Target, a bacterial AbfB domain-containing protein: MYISFQSFNFTELFIRHANFVGELTSVVSDLDKNDASFKIERGLGDTKLVSFRSLNFNSYYLRHQNFEIKLHENVGERFGGHEPDNQFLADATFIWRPGNADSTASSFESLNFPGRYIRHRNLHLYLESGDDDLFRKDSTFRIVPGFAQPTSPIIG

Starting minibinder, 66 residues: MLLKIIFADPDLSEEEIEKILEKIEEFLKTLDLNEDDFEDDMETIIFEVNIDGKHYLALLIFEKEN

A model of the two together, with the target as the first chain:
């Protein structure tokens, strides 16, 4: 089942990819709905953790790169895992924690950069650390039913 | 059908995990999944429950068996 990530402090905005960059936007069009839909799976770098697969770029995952959140392809997946990119696998793997601002929500800490979380800032997503209320709110998200799910080709 | 569970919060005590597993077992009795309908031989459910005033989340991963 695909899900979407609602911002804790901008409740009208959701995590989506746009041109392979992680952003926080409203979801209006059918494209927005597809871009905002992810599947939570066992972590590519650690099966006890989580990774986030895109609905509409189905071999692509959210990952950090230079402390920015991007949507990039797991090229090793195309080769049945025989040629893994261990940097990518770790970068795409997150520790699922209770929300930093609200324990009924969620926060996502980097596997390979402990203390850094997915957070929004100026409507883009980063991997950052912090110790104030704004950071706690910016790094907290609610998991909600996805705006889109895989469609059947039988009926339009 | 194989079930794997990832808990939100890696620091849960063994007692907490046992309580959550009991609630998951109850939930599984109400669940009607068909392996033939799984995307990529897998289905996932976000499970949530309140126990003793504390909120818990888990990812339930259902994998198709051969």
């Amino acid at each position: 089942m695909y899900i979407s990530f609602q911002s804790f402090n901008f409740t009208e905005l959701f995590i989506r990819h746009a041109n392979f960059v992680g952003e926080l936007t409203s979801v209006v069009s059918d494209l927005d709905k597809n871009d905002a839909s992810f599947k939570i799976e066992r972590g590519l770098g650690d099966t006890k953790l989580v990774s986030f697969r895109s609905l509409n770029f189905n071999s692509y995952y959210l990952r950090h790169q230079n402390f920015e959140i991007k949507l990039h392809e797991n090229v090793g997946e195309r080769f049945g895992g025989h040629e893994p990119d261990n940097q990518f696998l770790a970068d795409a793997t997150f520790i699922w924690r209770p929300g930093n601002a609200d324990s009924t929500a969620s926060s996502f800490e980097s596997l390979n950069f402990p203390g850094r979380y997915i957070r929004h800032r100026n409507l883009h997503l980063y991997l950052e650390s912090g110790d104030d209320d704004l950071f706690r709110k910016d790094s907290t998200f609610r998991i909600v039913p996805g705006f889109a799910q895989p469609t059947s080709p039988i009926i339009g | 059908m194989l079930l794997k569970i990832i808990f939100a919060d890696p620091d849960l005590s063994e007692e907490e995990i046992e309580k959550i597993l009991e609630k998951i077992e109850e939930f599984l009795k109400t669940l009607d999944l068909n392996e033939d309908d799984f995307e990529d031989d897998m289905e996932t459910i976000i499970f949530e429950v309140n126990i003793d005033g504390k909120h818990y989340l888990a990812l339930l991963i259902f994998e198709k068996e051969n």

The binder's three strands lie against target strands bearing Ile40, Glu41, Arg42, Val50 and Trp96, a mix of hydrophobic and charged side chains. Binder loops reach the target's Lys39, Ile95, Arg97 and Pro98, while the second strand hydrogen-bonds to the backbone of target Met1. All structures here are predicted, and every binding outcome is computed from them rather than measured. Each trial mutates the best binder so far, called the template.

Trial 1 is Ala58Met, at a third-strand alanine that only grazes the target's Trp96. Predicted affinity falls. Methionine gets no better hold on Trp96, and although binder Ile46 gains contact with target Met1, neighbouring Leu59 loses its contact with target Glu41. The larger side chain may shift the strand.

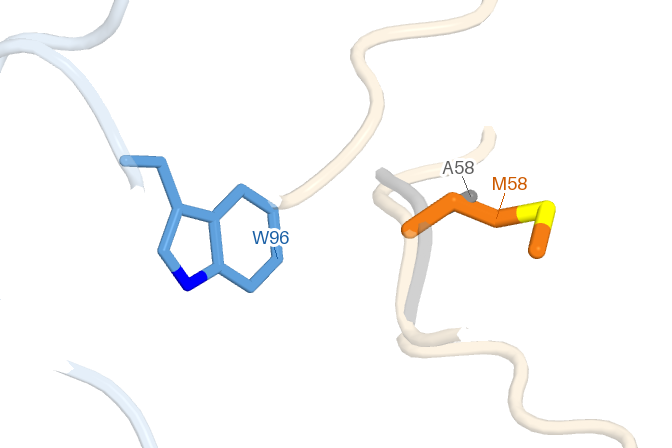
Ala58Met beside target Trp96, with the old side chain in gray, the new one in orange and the target in blue. Throughout, dashed lines are the polar contacts of just the one model drawn; some don't hold up in repeat predictions, and the text doesn't count them.

Trial 2, Glu63Arg, reverses the charge of a residue salt-bridged to the target's Arg42. Predicted binding is essentially unchanged, and the template stays. Arg63 finds no steady partner, while binder Asp40 pairs with target Arg53. The original bridge seems dispensable, or is offset by changes elsewhere.

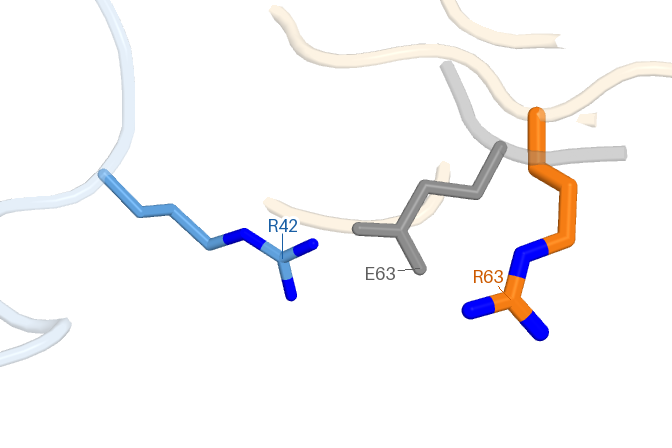
Glu63Arg, shown with target Arg42.

Trial 3 makes His55Tyr in the third strand, where histidine rests against the target's Thr104. The result is a large predicted loss. Tyrosine still meets Thr104, but binder Ile6 and Glu63 lose contacts with target Lys48 and Arg42, respectively. Fitting the larger ring may displace the binder.

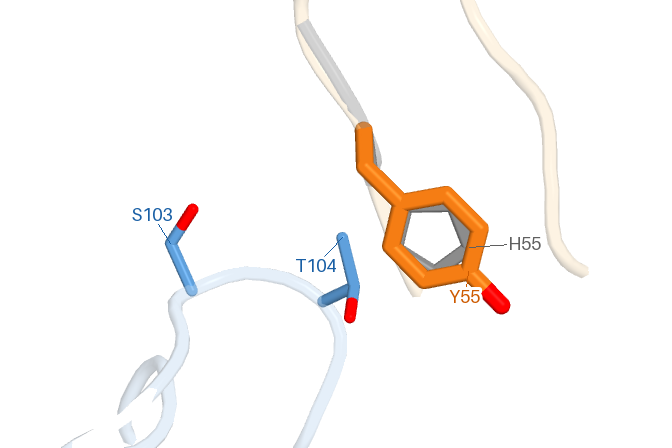
His55Tyr near target Ser103 and Thr104.

Trial 4, Asp9Glu, lengthens a loop residue that touches the target's Pro98 and shares a backbone hydrogen bond with its Trp96. Predicted affinity falls sharply. Glu9 keeps the Pro98 contact, but the hydrogen bond goes, binder Pro10 leaves target Ile95 and Arg97, and binder Asp11 loses its salt bridge to Arg97. The extra methylene probably reshapes the loop, at a cost that new contacts elsewhere do not repay.

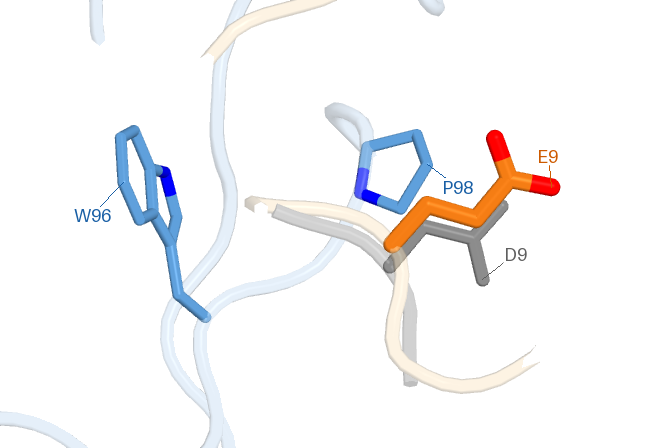
Asp9Glu with target Trp96 and Pro98.

Trial 5 is Asp40His + His55Asn. Asp40 brushes the target's Asn58, and His55 lies against its Thr104. Predicted binding is greatly reduced. The variant has no reliable placement on the target, so its contacts cannot be read, and neither mutation can be singled out.

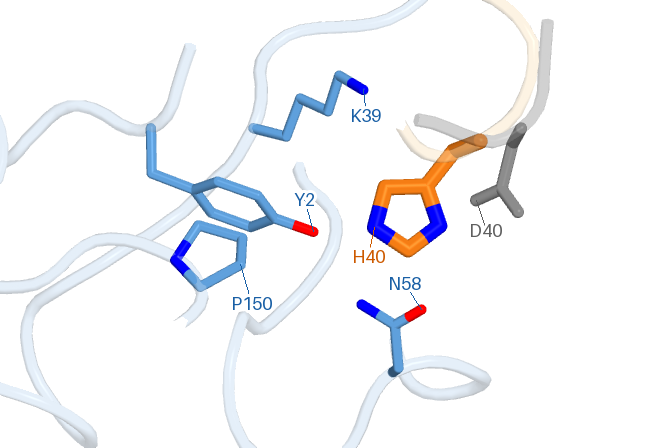
Asp40His, overlaid on the template's pose, with target Tyr2, Lys39, Asn58 and Pro150.

Trial 6 introduces Leu59Phe at a third-strand leucine nestled among the target's Ile40, Glu41 and Trp96. This is predicted to diminish binding severely. No convincing complex emerges, suggesting that a bigger, rigid ring cannot fit the space that leucine fills.

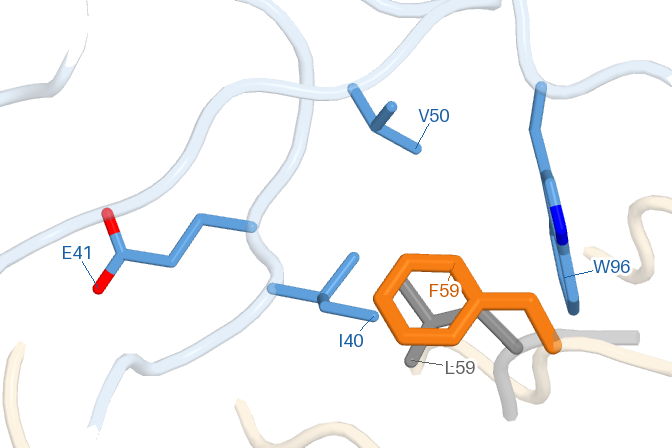
Leu59Phe among target Ile40, Glu41, Val50 and Trp96.

Trial 7 combines Lys4Asp + Met42Gln. Lys4 lies against the target's Arg42, positive beside positive, and binder Met42 touches target Glu41. Predicted affinity rises, and this variant becomes the template. Asp4 forms a salt bridge with Arg42 as binder Glu63 loses its own, and binder Leu3 also reaches the arginine. Gln42 only skims target Lys39. Turning repulsion into attraction is the likely benefit, though the two mutations are not tested separately.

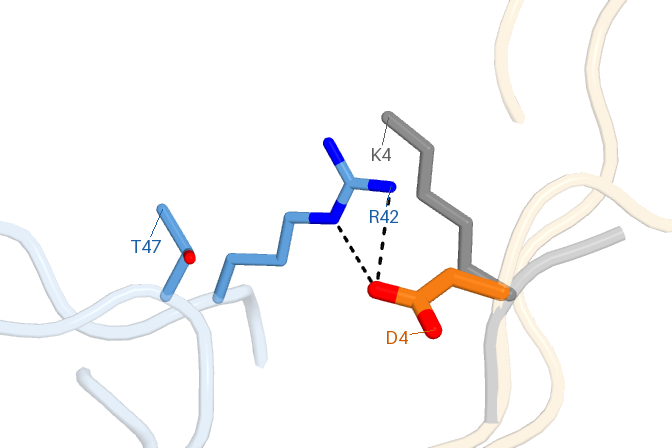
Lys4Asp beside target Arg42 and Thr47.

Trial 8, Ile45Val, trims a second-strand residue with no lasting target contact. Predicted affinity holds level, and the mutation is not kept. Valine barely reaches the target's Met1, so the missing methyl group probably matters little to the interface.

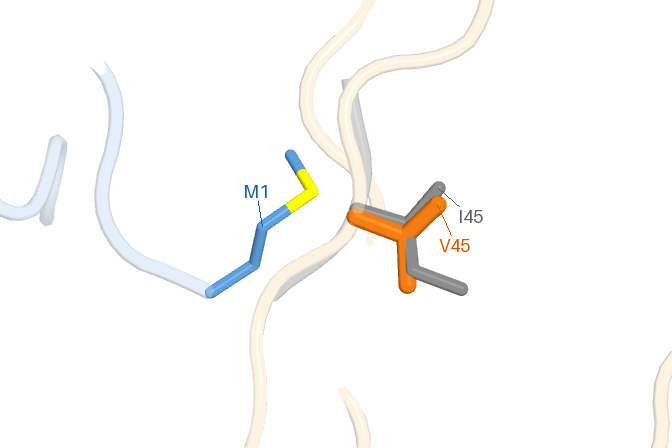
Ile45Val, shown with target Met1.

Trial 9 is Leu3Trp, at a leucine that leans on the target's Arg42. There is no clear predicted gain or loss, so leucine stays. Trp3 makes no steady target contact, binder Glu63 regains its bridge to Arg42, and binder Asp9 loses its backbone bond to target Trp96. The leucine's contact appears to be a minor one.

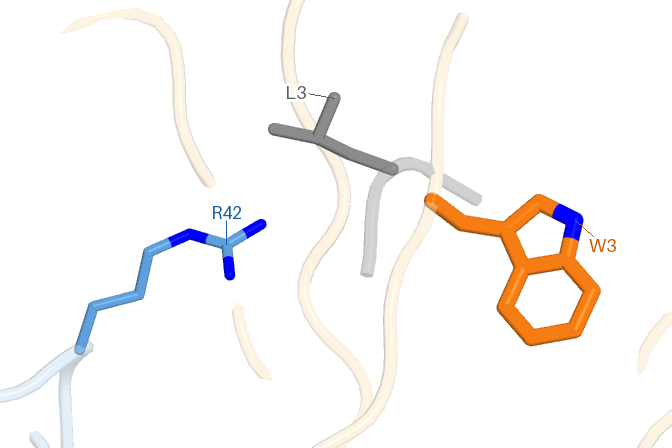
Leu3Trp with target Arg42.

Trial 10 pairs Ile6Ala + Glu39Gln. Ile6 sits against the target's Arg42, Lys48 and Val50. In this template, Glu39 touches and hydrogen-bonds to target Tyr2 and forms salt bridges with target Lys39 and Arg53. Predicted affinity is much lower. Ala6 makes only glancing contacts, Gln39 moves to target Pro150, and binder Leu59 parts from target Trp96. Lost hydrophobic packing and lost charge pairing could each be responsible.

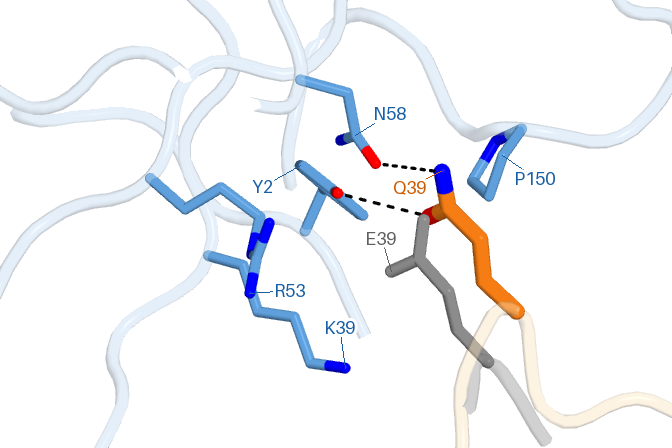
Glu39Gln with target Tyr2, Lys39, Arg53, Asn58 and Pro150.

Trial 11, Asp4Gly + Leu57Ile, alters the aspartate paired with target Arg42 and a leucine resting on target Trp96. Predicted binding is about the same, and neither mutation is carried forward. Ile57 keeps the Trp96 contact, while Gly4 gives up the salt bridge. This hints that removing lysine in trial 7 may matter more than adding an acid.

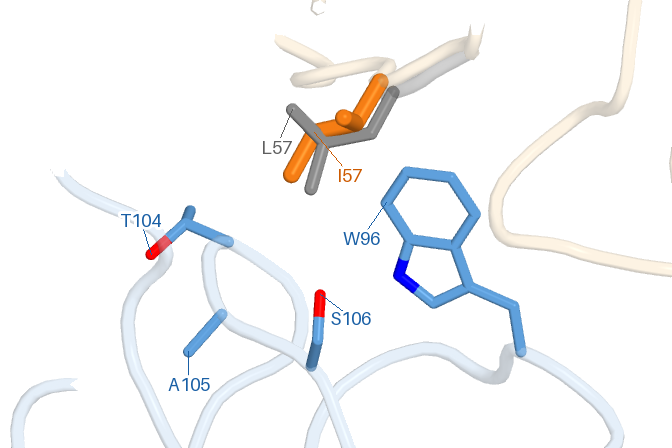
Leu57Ile beside target Trp96, Thr104, Ala105 and Ser106.

Trial 12 is Asp40Leu + Leu57Lys. Here Asp40 lightly touches the target's Arg53, and Leu57 lies on its Trp96. The pair brings a predicted loss. Leu40 remains marginal, while Lys57 contacts target Trp96 and Ala105 and hydrogen-bonds to the Thr104 backbone. These added contacts do not explain the result. Partly burying a charge, or losing an acid near Arg53, might.

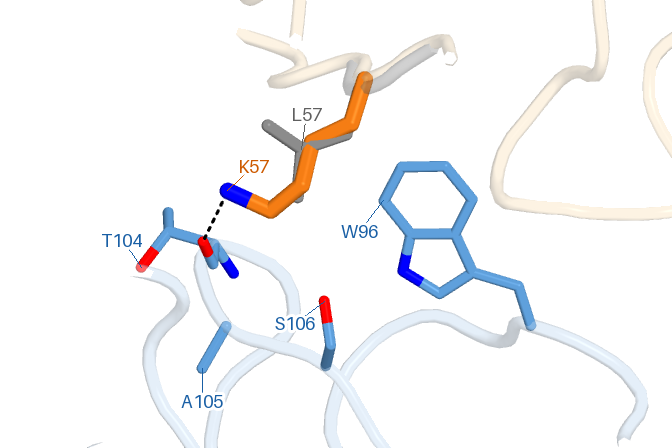
Leu57Lys with target Trp96, Thr104, Ala105 and Ser106.

Trial 13 makes Ala8Lys, at a loop alanine in contact with the target's Trp96. Predicted affinity hardly moves, and the template stands. Lysine stretches along target Trp96, Arg97 and Pro98 and hydrogen-bonds to the backbone of Ser103, Thr104 and Ala105. The cost of ordering and desolvating a long, charged side chain may cancel those gains.

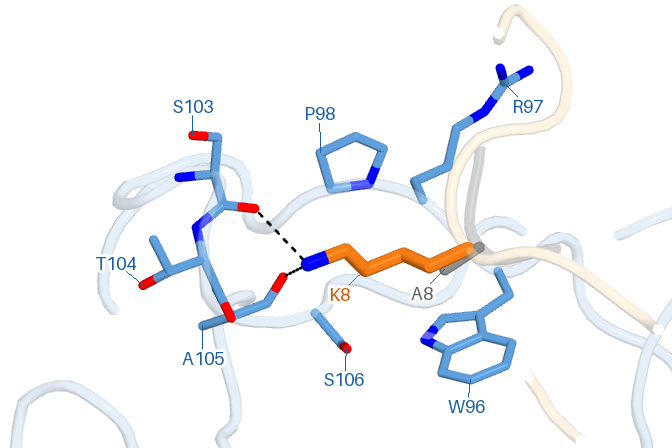
Ala8Lys with target Trp96 to Pro98 and Ser103 to Ser106.

Trial 14, Ala8Gly, removes the same alanine's methyl group from beside target Trp96. Predicted binding is improved, and Gly8 joins the template. Glycine only skims target Trp96, Arg97 and Pro98, and binder Asp9 loses its backbone bond to Trp96, so the contacts offer no explanation. Since lysine is tolerated here, backbone freedom is a likelier reason than relief of crowding.

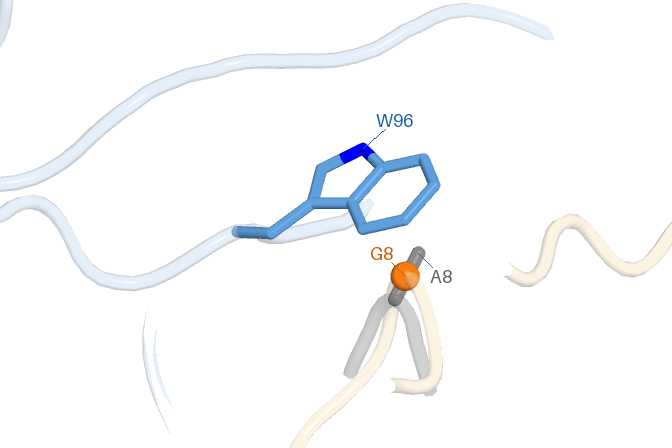
Ala8Gly beside target Trp96.

Trial 15 is Phe7Ala, at a first-strand residue that scarcely meets the target's Trp96. Predicted affinity falls steeply. Alanine makes the same faint contact, and the interface shows no change to account for the drop. The phenyl ring may instead support the binder's own fold.

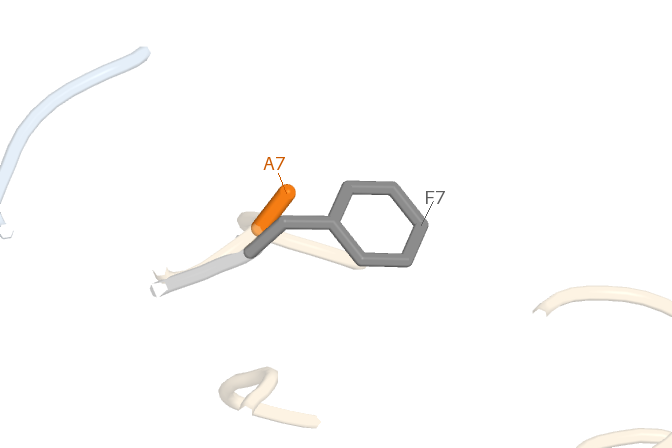
Phe7Ala, with no target residue near enough to be drawn.

Trial 16, Leu59His, replaces the leucine set against the target's Ile40, Glu41 and Trp96. A large predicted loss follows. As with phenylalanine, the binder cannot be placed with confidence. Both a polar and a nonpolar ring fare badly, which suggests that this spot needs leucine's branched, aliphatic shape.

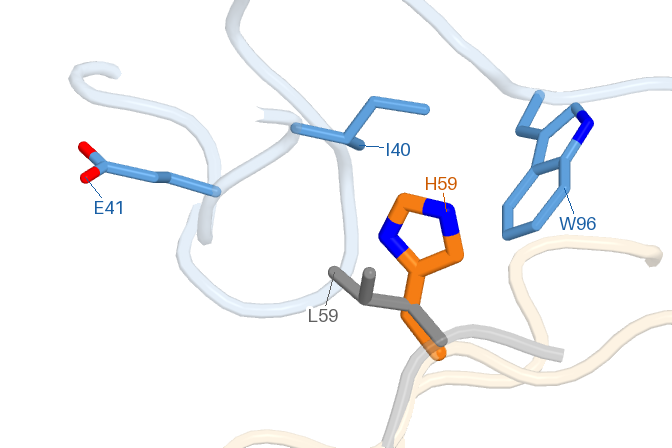
Leu59His, overlaid on the template's pose, with target Ile40, Glu41 and Trp96.

The best design carries Lys4Asp + Ala8Gly + Met42Gln, with a confidently modelled interface and far higher predicted affinity than the start: MLLDIIFGDPDLSEEEIEKILEKIEEFLKTLDLNEDDFEDDQETIIFEVNIDGKHYLALLIFEKEN

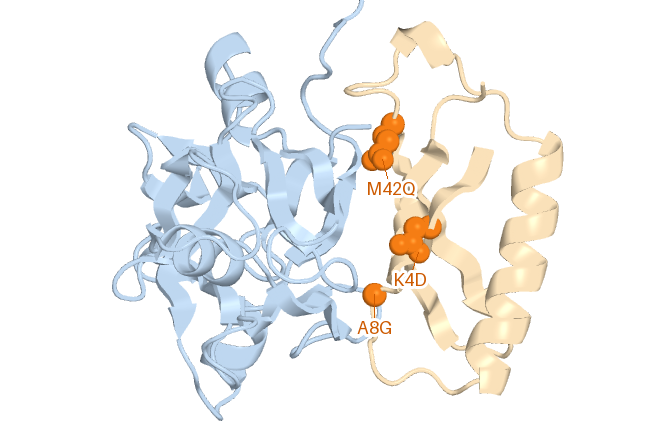
The final complex, with the target in pale blue, the binder in pale orange and the side chains changed by Lys4Asp + Ala8Gly + Met42Gln as orange spheres.

For this target, the predictions favor an aliphatic binder face: Leu59 against target Ile40, Glu41 and Trp96, leucine or perhaps isoleucine at 57 on Trp96, and Ile6 and Ile61 alongside target Arg42. Near that arginine, they favor an acidic or small neutral residue at position 4 over lysine, though the evidence comes from paired mutations. Binder Asp11, Glu39 and Asp40 meet the target's other positive charges at Arg97, Lys39 and Arg53, respectively, while Glu43 and Thr44 hold the backbone of target Met1. The binder loop beside target Trp96 does best with glycine at 8 and aspartate at 9, and histidine is the preferred residue at 55, against target Thr104.

The predictions argue against rings at 59, tyrosine at 55, methionine at 58, glutamate at 9 and cutting Phe7 back to alanine. They also disfavor Ile6Ala + Glu39Gln, Asp40His + His55Asn and Asp40Leu + Leu57Lys as pairs. Extra contacts alone are a poor guide: at position 8, predicted affinity is highest with the residue that touches the target least.